Designing a nanobody against a Pectobacterium AMP-binding protein

The starting design is a 122-residue nanobody that lays its CDR3 loop along a strand of an AMP-binding protein from Pectobacterium. All structures and binding effects here are computed rather than measured, and may be mistaken.

Target, possibly one domain of the protein: VDFNATDTDLPHALIHTLFEQQVALTPDATAIVFEEQHITYDELNRRANRLAHHLLSLNVKPDDRVALCLERSPDMVVGLLGILKAGAAYVPLDPAYPAERLAYMLDDAAPVVLLTHSSRRDAFHHALPT

Starting nanobody: QVQLVETGGGLVQAGGSLRLSCAASGNIFSSNRMGWYRQAPGKQRELVAAIESDGDEKYADSVQGRFTISRDNAKNAVYLQMNSLTPEDTAVYFCNALVHFPEFDVFALRYWGQGTQVTVSS

Computed backbone of the complex, before any changes:
Amino acid sequence: VDFNATDTDLPHALIHTLFEQQVALTPDATAIVFEEQHITYDELNRRANRLAHHLLSLNVKPDDRVALCLERSPDMVVGLLGILKAGAAYVPLDPAYPAERLAYMLDDAAPVVLLTHSSRRDAFHHALPT
Amino acid sequence: QVQLVETGGGLVQAGGSLRLSCAASGNIFSSNRMGWYRQAPGKQRELVAAIESDGDEKYADSVQGRFTISRDNAKNAVYLQMNSLTPEDTAVYFCNALVHFPEFDVFALRYWGQGTQVTVSS
Repeated sequence: VDFNATDTDLPHALIHTLFEQQVALTPDATAIVFEEQHITYDELNRRANRLAHHLLSLNVKPDDRVALCLERSPDMVVGLLGILKAGAAYVPLDPAYPAERLAYMLDDAAPVVLLTHSSRRDAFHHALPT
Repeated sequence: QVQLVETGGGLVQAGGSLRLSCAASGNIFSSNRMGWYRQAPGKQRELVAAIESDGDEKYADSVQGRFTISRDNAKNAVYLQMNSLTPEDTAVYFCNALVHFPEFDVFALRYWGQGTQVTVSS
């Protein structure tokens, strides 16, 4: 019902708008602390904008699905924000899932783009055993 | 604006051949890995063949020796020559690109086409 949706989830489009408002207010404040890394709102915003530009260069359209398969990290946040800034729909995939399950989820979601780490690019290329 | 467009699918008799083409429009870097995947009804999408930017080729066991992947970087295209086709090769075939942006060493973006149907009759 309505109050459950309001209580538990924000619209993804609203999330990047709120983020951009915070960047305007406190660009030099720390937005993320991860291990020993401190990333400011301004730096996070710049990285997310560059990723969004790359997605748009691939002709990602409003409401296209873009899957994100990254471990928890600053890169995951950059990925999420970049997808939202490009106007696309975010589809989360847990990299800890078995490859067969990830393949099924990708078929079901049918995203136009999958965003992963370069080191994991081959995870979706292996031939299935016979 | 980048699109991957697969062509060359169709109906073919067992033992026959088809050549699939995947043309990219837009700014696809020559350093991209390109691949062909297929999906039969009720089955998972599976890798058929992949070709690295340096020309290194990889094939699924089920198609080894029958299929040949190639690329033409000047035309921003990749091809799949399919010989000795059997009904088990019937599927929708998808082209993809693994796009790497150098300023994002950590990110790779995989982009798919719409697919082309291949039907092999006995």

Target residues are always labelled as such, and the rest belong to the binder. The backbones of V106, A108 and R110 hydrogen bond to those of target S118, T116 and L114. Between them, F107 and L109 cover a largely hydrophobic surface around target L115, while F101, E103 and F104 meet a helix at target H54. Each variant is built on the best design so far, called the parent sequence.

F101R replaces the CDR3 ring resting against target H54. It is predicted to diminish binding. No reliable pose emerges, so one can only infer that this helix suits an aromatic ring better than a flexible, charged chain.

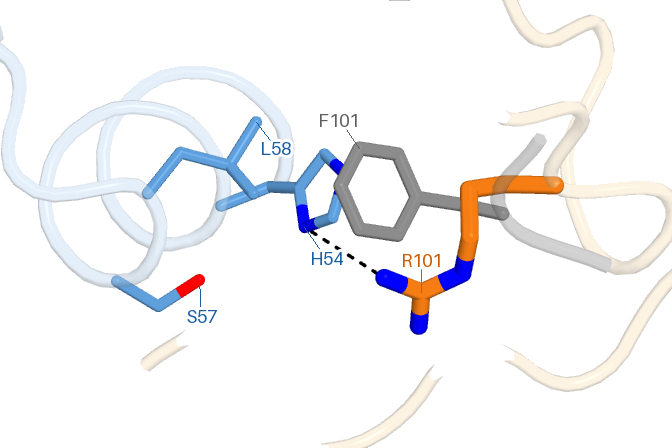
F101R near target H54, S57 and L58, with the old side chain gray, the new one orange and target residues blue. Each close-up shows one of several predicted models, with close polar atoms joined by dashes; some don't hold up in repeat predictions, and the text doesn't count them.

F104Y adds a hydroxyl to the ring lying against target R50, L51 and H54. Predicted binding is about unchanged, and the parent sequence stays. The pose is too uncertain to say where the hydroxyl goes.

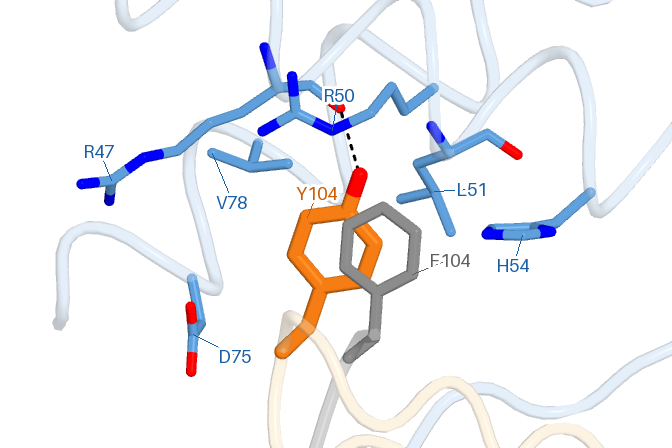
F104Y among target R50, L51, H54, D75 and V78.

F101Q puts a neutral amide in place of the ring on target H54. This variant is inferior by the score and has no dependable pose. Since both arginine and glutamine fall short, losing the ring probably matters more than gaining a charge.

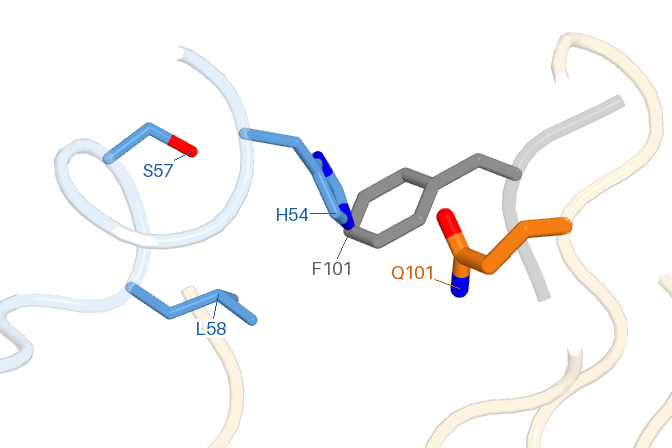
F101Q beside target H54, S57 and L58.

V106D changes a valine that touches target D75 and H117 and pairs with the backbone of target S118. The edit is predicted to boost binding and enters the parent sequence. Aspartate gives up the packing but keeps the pairing, and the backbones of D106 and F107 each gain a hydrogen bond to target S118. F107 also reaches target L51, and R110 settles against target L114. The benefit may come from a better seated loop, as no salt bridge appears.

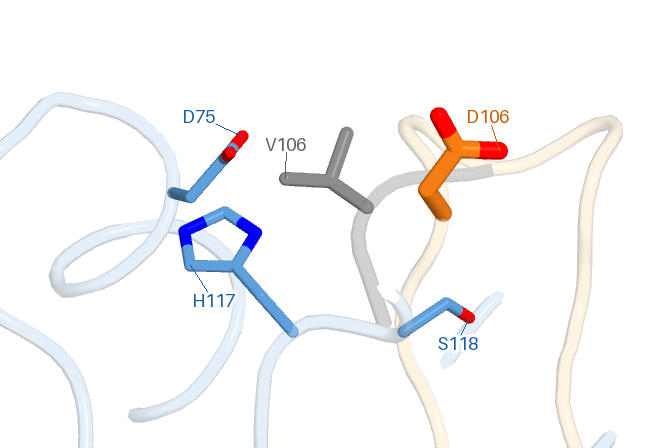
V106D with target D75, H117 and S118.

L98F enlarges a CDR3 leucine that leans on target R121. The result is inferior by the score. Phenylalanine touches target S118 as well as R121, but F107 loses its backbone bond to target S118, suggesting that the added bulk disturbs the loop.

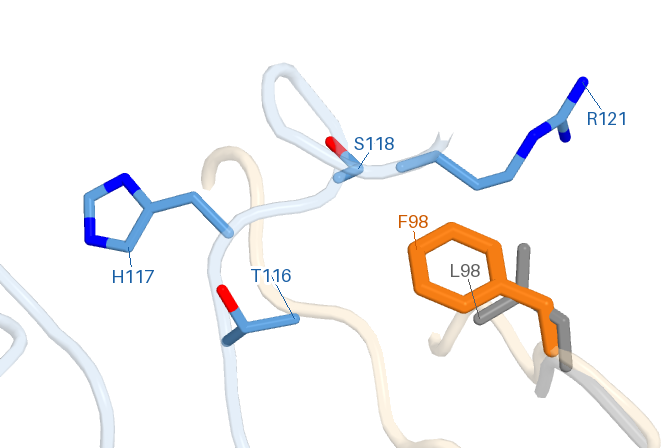
L98F near target T116, S118 and R121.

E52Q removes the charge from a CDR2 glutamate that only grazes target R121. It is predicted to diminish binding. There is no trustworthy pose to inspect, though lost attraction to the arginine is plausible, because opposite charges interact even without close contact.

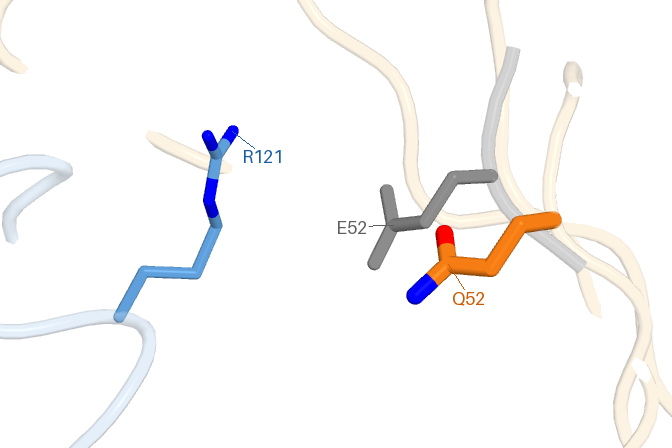
E52Q and target R121.

F107Y adds a hydroxyl to the ring nestled among target L51, L70, D75, V78 and L115. By the score, it is inferior to the parent sequence. Tyrosine hydrogen bonds to the backbone of target D75 but loses target L51, V78 and L115, along with the bond to target S118. The new polar contact apparently cannot repay those losses.

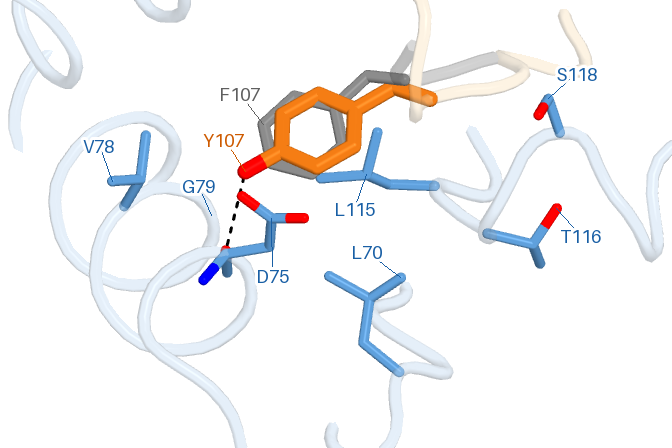
F107Y among target L70, D75, V78 and L115.

E103S/D106T replaces two CDR3 acids, the first hydrogen bonded to target H54 and the second held through its backbone to target S118. The pair is predicted to diminish binding sharply. With no reliable pose and neither edit tried alone, the cause cannot be assigned.

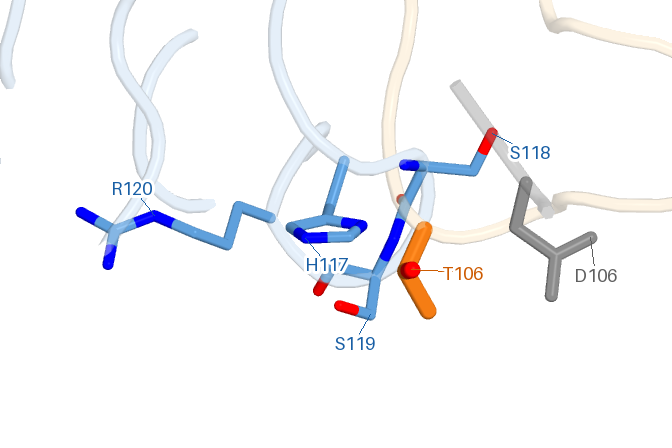
D106T near target H117, S118 and R120, with the variant laid onto the parent's pose.

D106S/L109I alters the aspartate bonded to target S118 and the leucine lying over target V113 and L115. This variant is far inferior by the score, and its placement is uncertain. Both double variants remove D106, which hints that it matters, although the accompanying edits could be responsible.

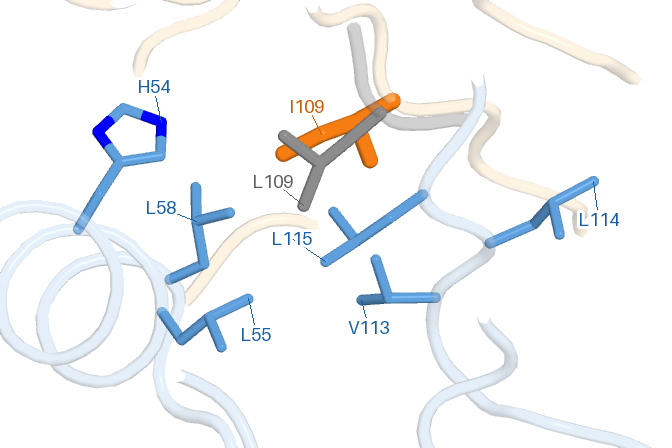
L109I among target L55, L58, V113 and L115.

R110H changes an arginine that pairs with the backbone of target L114, lies against target L114 and F124, and hydrogen bonds to the backbone of target R121. It is predicted to boost binding greatly and is carried forward. Histidine keeps all of this except the contact with target F124. Elsewhere, Y37 gains packing with target H125, E103 with target H54 and L109 with target L58, though F107 loses its bond to target S118. A compact, mostly neutral ring may sit more comfortably near target R121 than another positive charge.

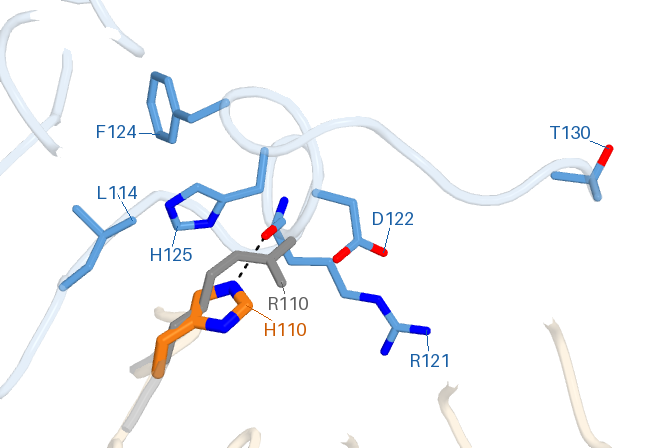
R110H with target L114, R121, F124 and H125.

Y111F takes the hydroxyl off a tyrosine that hydrogen bonds to the backbone of target L58 and touches target L58 and V113. The outcome is far inferior by the score. The nanobody adopts a different pose, with F111 against target L18 and Q22, so the hydroxyl probably helps fix the original placement.

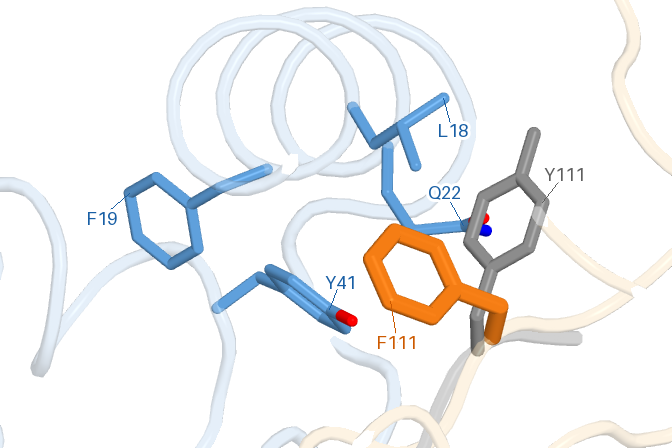
Y111F near target L18 and Q22, with the old binder laid onto the new pose.

V99I extends a CDR3 valine that just brushes target L58. Predicted binding holds about level, so the parent sequence keeps valine. Isoleucine makes fuller contact with target L58, and F107 regains its bond to target S118, but these additions bring no clear benefit.

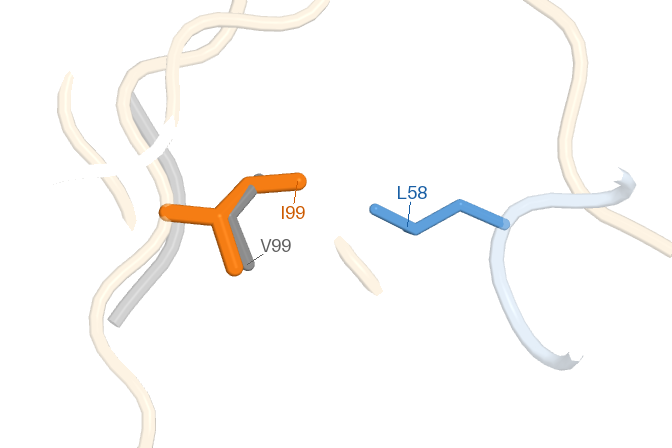
V99I beside target L58.

F107L/A108I edits two neighbours: F107 sits among target L51, L70, D75 and L115, while A108 pairs with the backbone of target T116 and touches target R121. The variant is superior by the score and becomes the parent sequence. L107 retains all but target L51, and I108 keeps its contacts while adding packing against target T116 and S118. Isoleucine favors strand geometry and covers more surface, which may help, but neither edit can be credited separately.

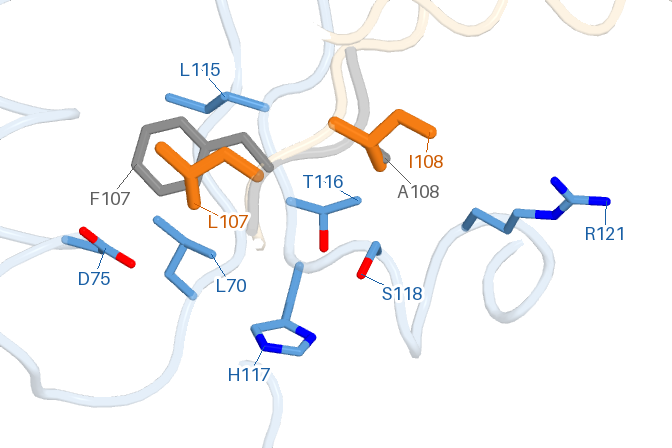
F107L/A108I with target L70, D75, L115, T116, S118 and R121.

E103D/Y111P shortens the acid bonded to target H54 and replaces the tyrosine that bonds to target L58 and covers target L58, V112 and V113. Together they are predicted to diminish binding. D103 keeps its hydrogen bond and touches target R50, whereas P111 retains only packing with target L58. Given Y111F, losing the tyrosine is the likelier cause, though this pair does not isolate it.

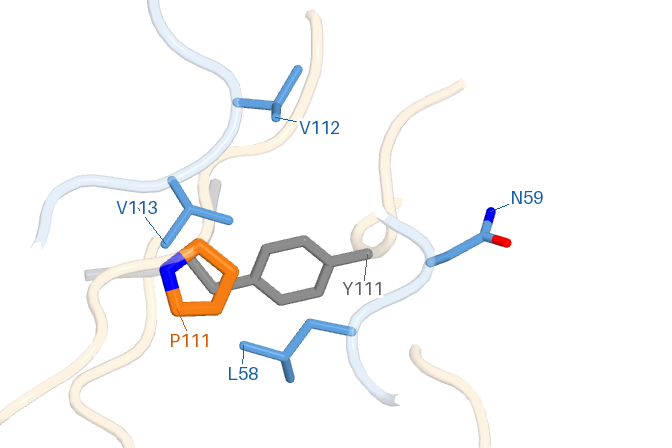
Y111P near target L58, V112 and V113.

L98Q puts a polar side chain in place of the leucine against target R121. It comes out inferior by the score. Glutamine hydrogen bonds to both the side chain and backbone of target R121, but H110 trades its bond to that backbone for one to target T116. I108 loses packing with target T116, and F101 with target L58. The new bonds seem to come at the expense of existing contacts.

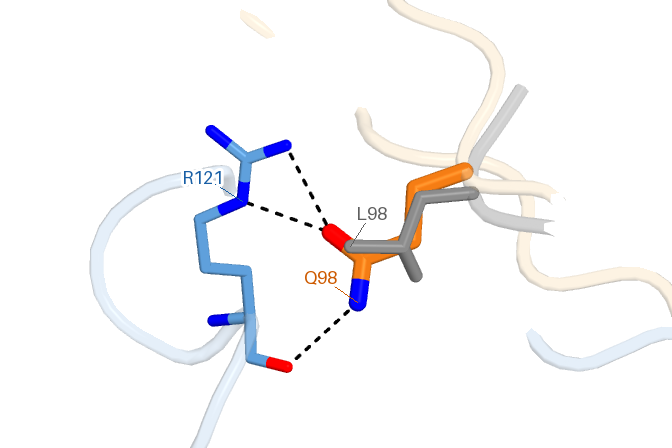
L98Q and target R121.

N32D adds a negative charge in CDR1, where asparagine has no consistent contact with the target. The edit is predicted to diminish binding. D32 forms a salt bridge with target R121, while Q1, K58 and F101 lose target N59, L128 and L58, respectively. Reaching the arginine may shift the nanobody away from contacts elsewhere.

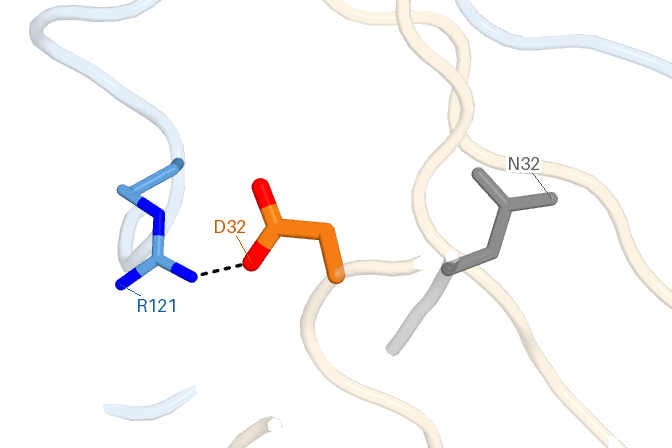
N32D and target R121.

L98Q/F104L changes both the leucine on target R121 and the ring on target R50, L51 and H54. This combination is inferior by the score. Q98 again hydrogen bonds to target R121, and L104 keeps the ring's partners, but E52 loses its salt bridge to target R121. L98Q was unfavorable alone, so this says little about F104L.

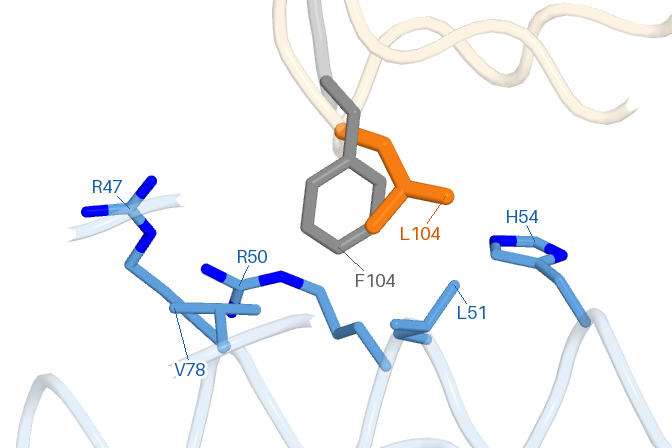
F104L in the double variant, near target R50, L51 and H54.

F104L alone replaces the ring against target R50, L51 and H54 while leaving L98 intact. It is predicted to diminish binding. Leucine moves to target D75 and V78, and F101 leaves target L58 for target R50 and L51. Since tyrosine was tolerated, an aromatic ring at 104 may help hold this part of the loop in place.

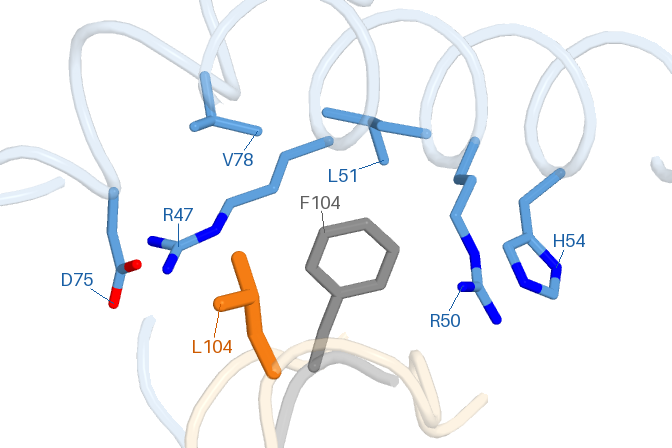
F104L among target R50, L51, H54, D75 and V78.

The best design overall carries V106D/F107L/A108I/R110H. It is far superior to the start by the score, and its interface is modelled with confidence.

Final nanobody: QVQLVETGGGLVQAGGSLRLSCAASGNIFSSNRMGWYRQAPGKQRELVAAIESDGDEKYADSVQGRFTISRDNAKNAVYLQMNSLTPEDTAVYFCNALVHFPEFDDLILHYWGQGTQVTVSS

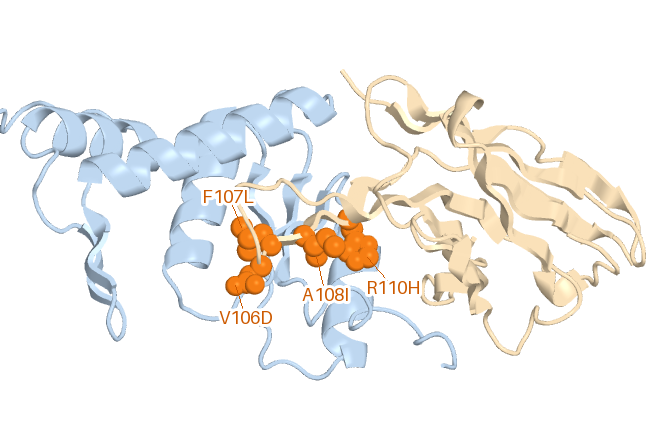
The final complex, with the target pale blue, the binder pale orange and the side chains of V106D/F107L/A108I/R110H as orange spheres.

For this target, the predictions favor a CDR3 that pairs backbone to backbone with target L114, T116 and S118. Along that stretch they prefer aspartate at 106 and histidine over arginine at 110, with hydrophobic side chains between: L107 and I108, tested together, and the original L109. Around it, they favor aromatic rings at 101 and 104 against the helix bearing target H54, and tyrosine at 111 to bond with the backbone of target L58. Near target R121, they favor keeping L98 and the negative charge of E52.

The predictions argue against a hydroxyl on the ring at 107, removal of the one at 111, polar replacements at 101, and phenylalanine or glutamine at 98. They also caution against judging an edit by one attractive bond: F107Y, L98Q and N32D each gain a hydrogen bond or salt bridge, lose other contacts, and are predicted to diminish binding.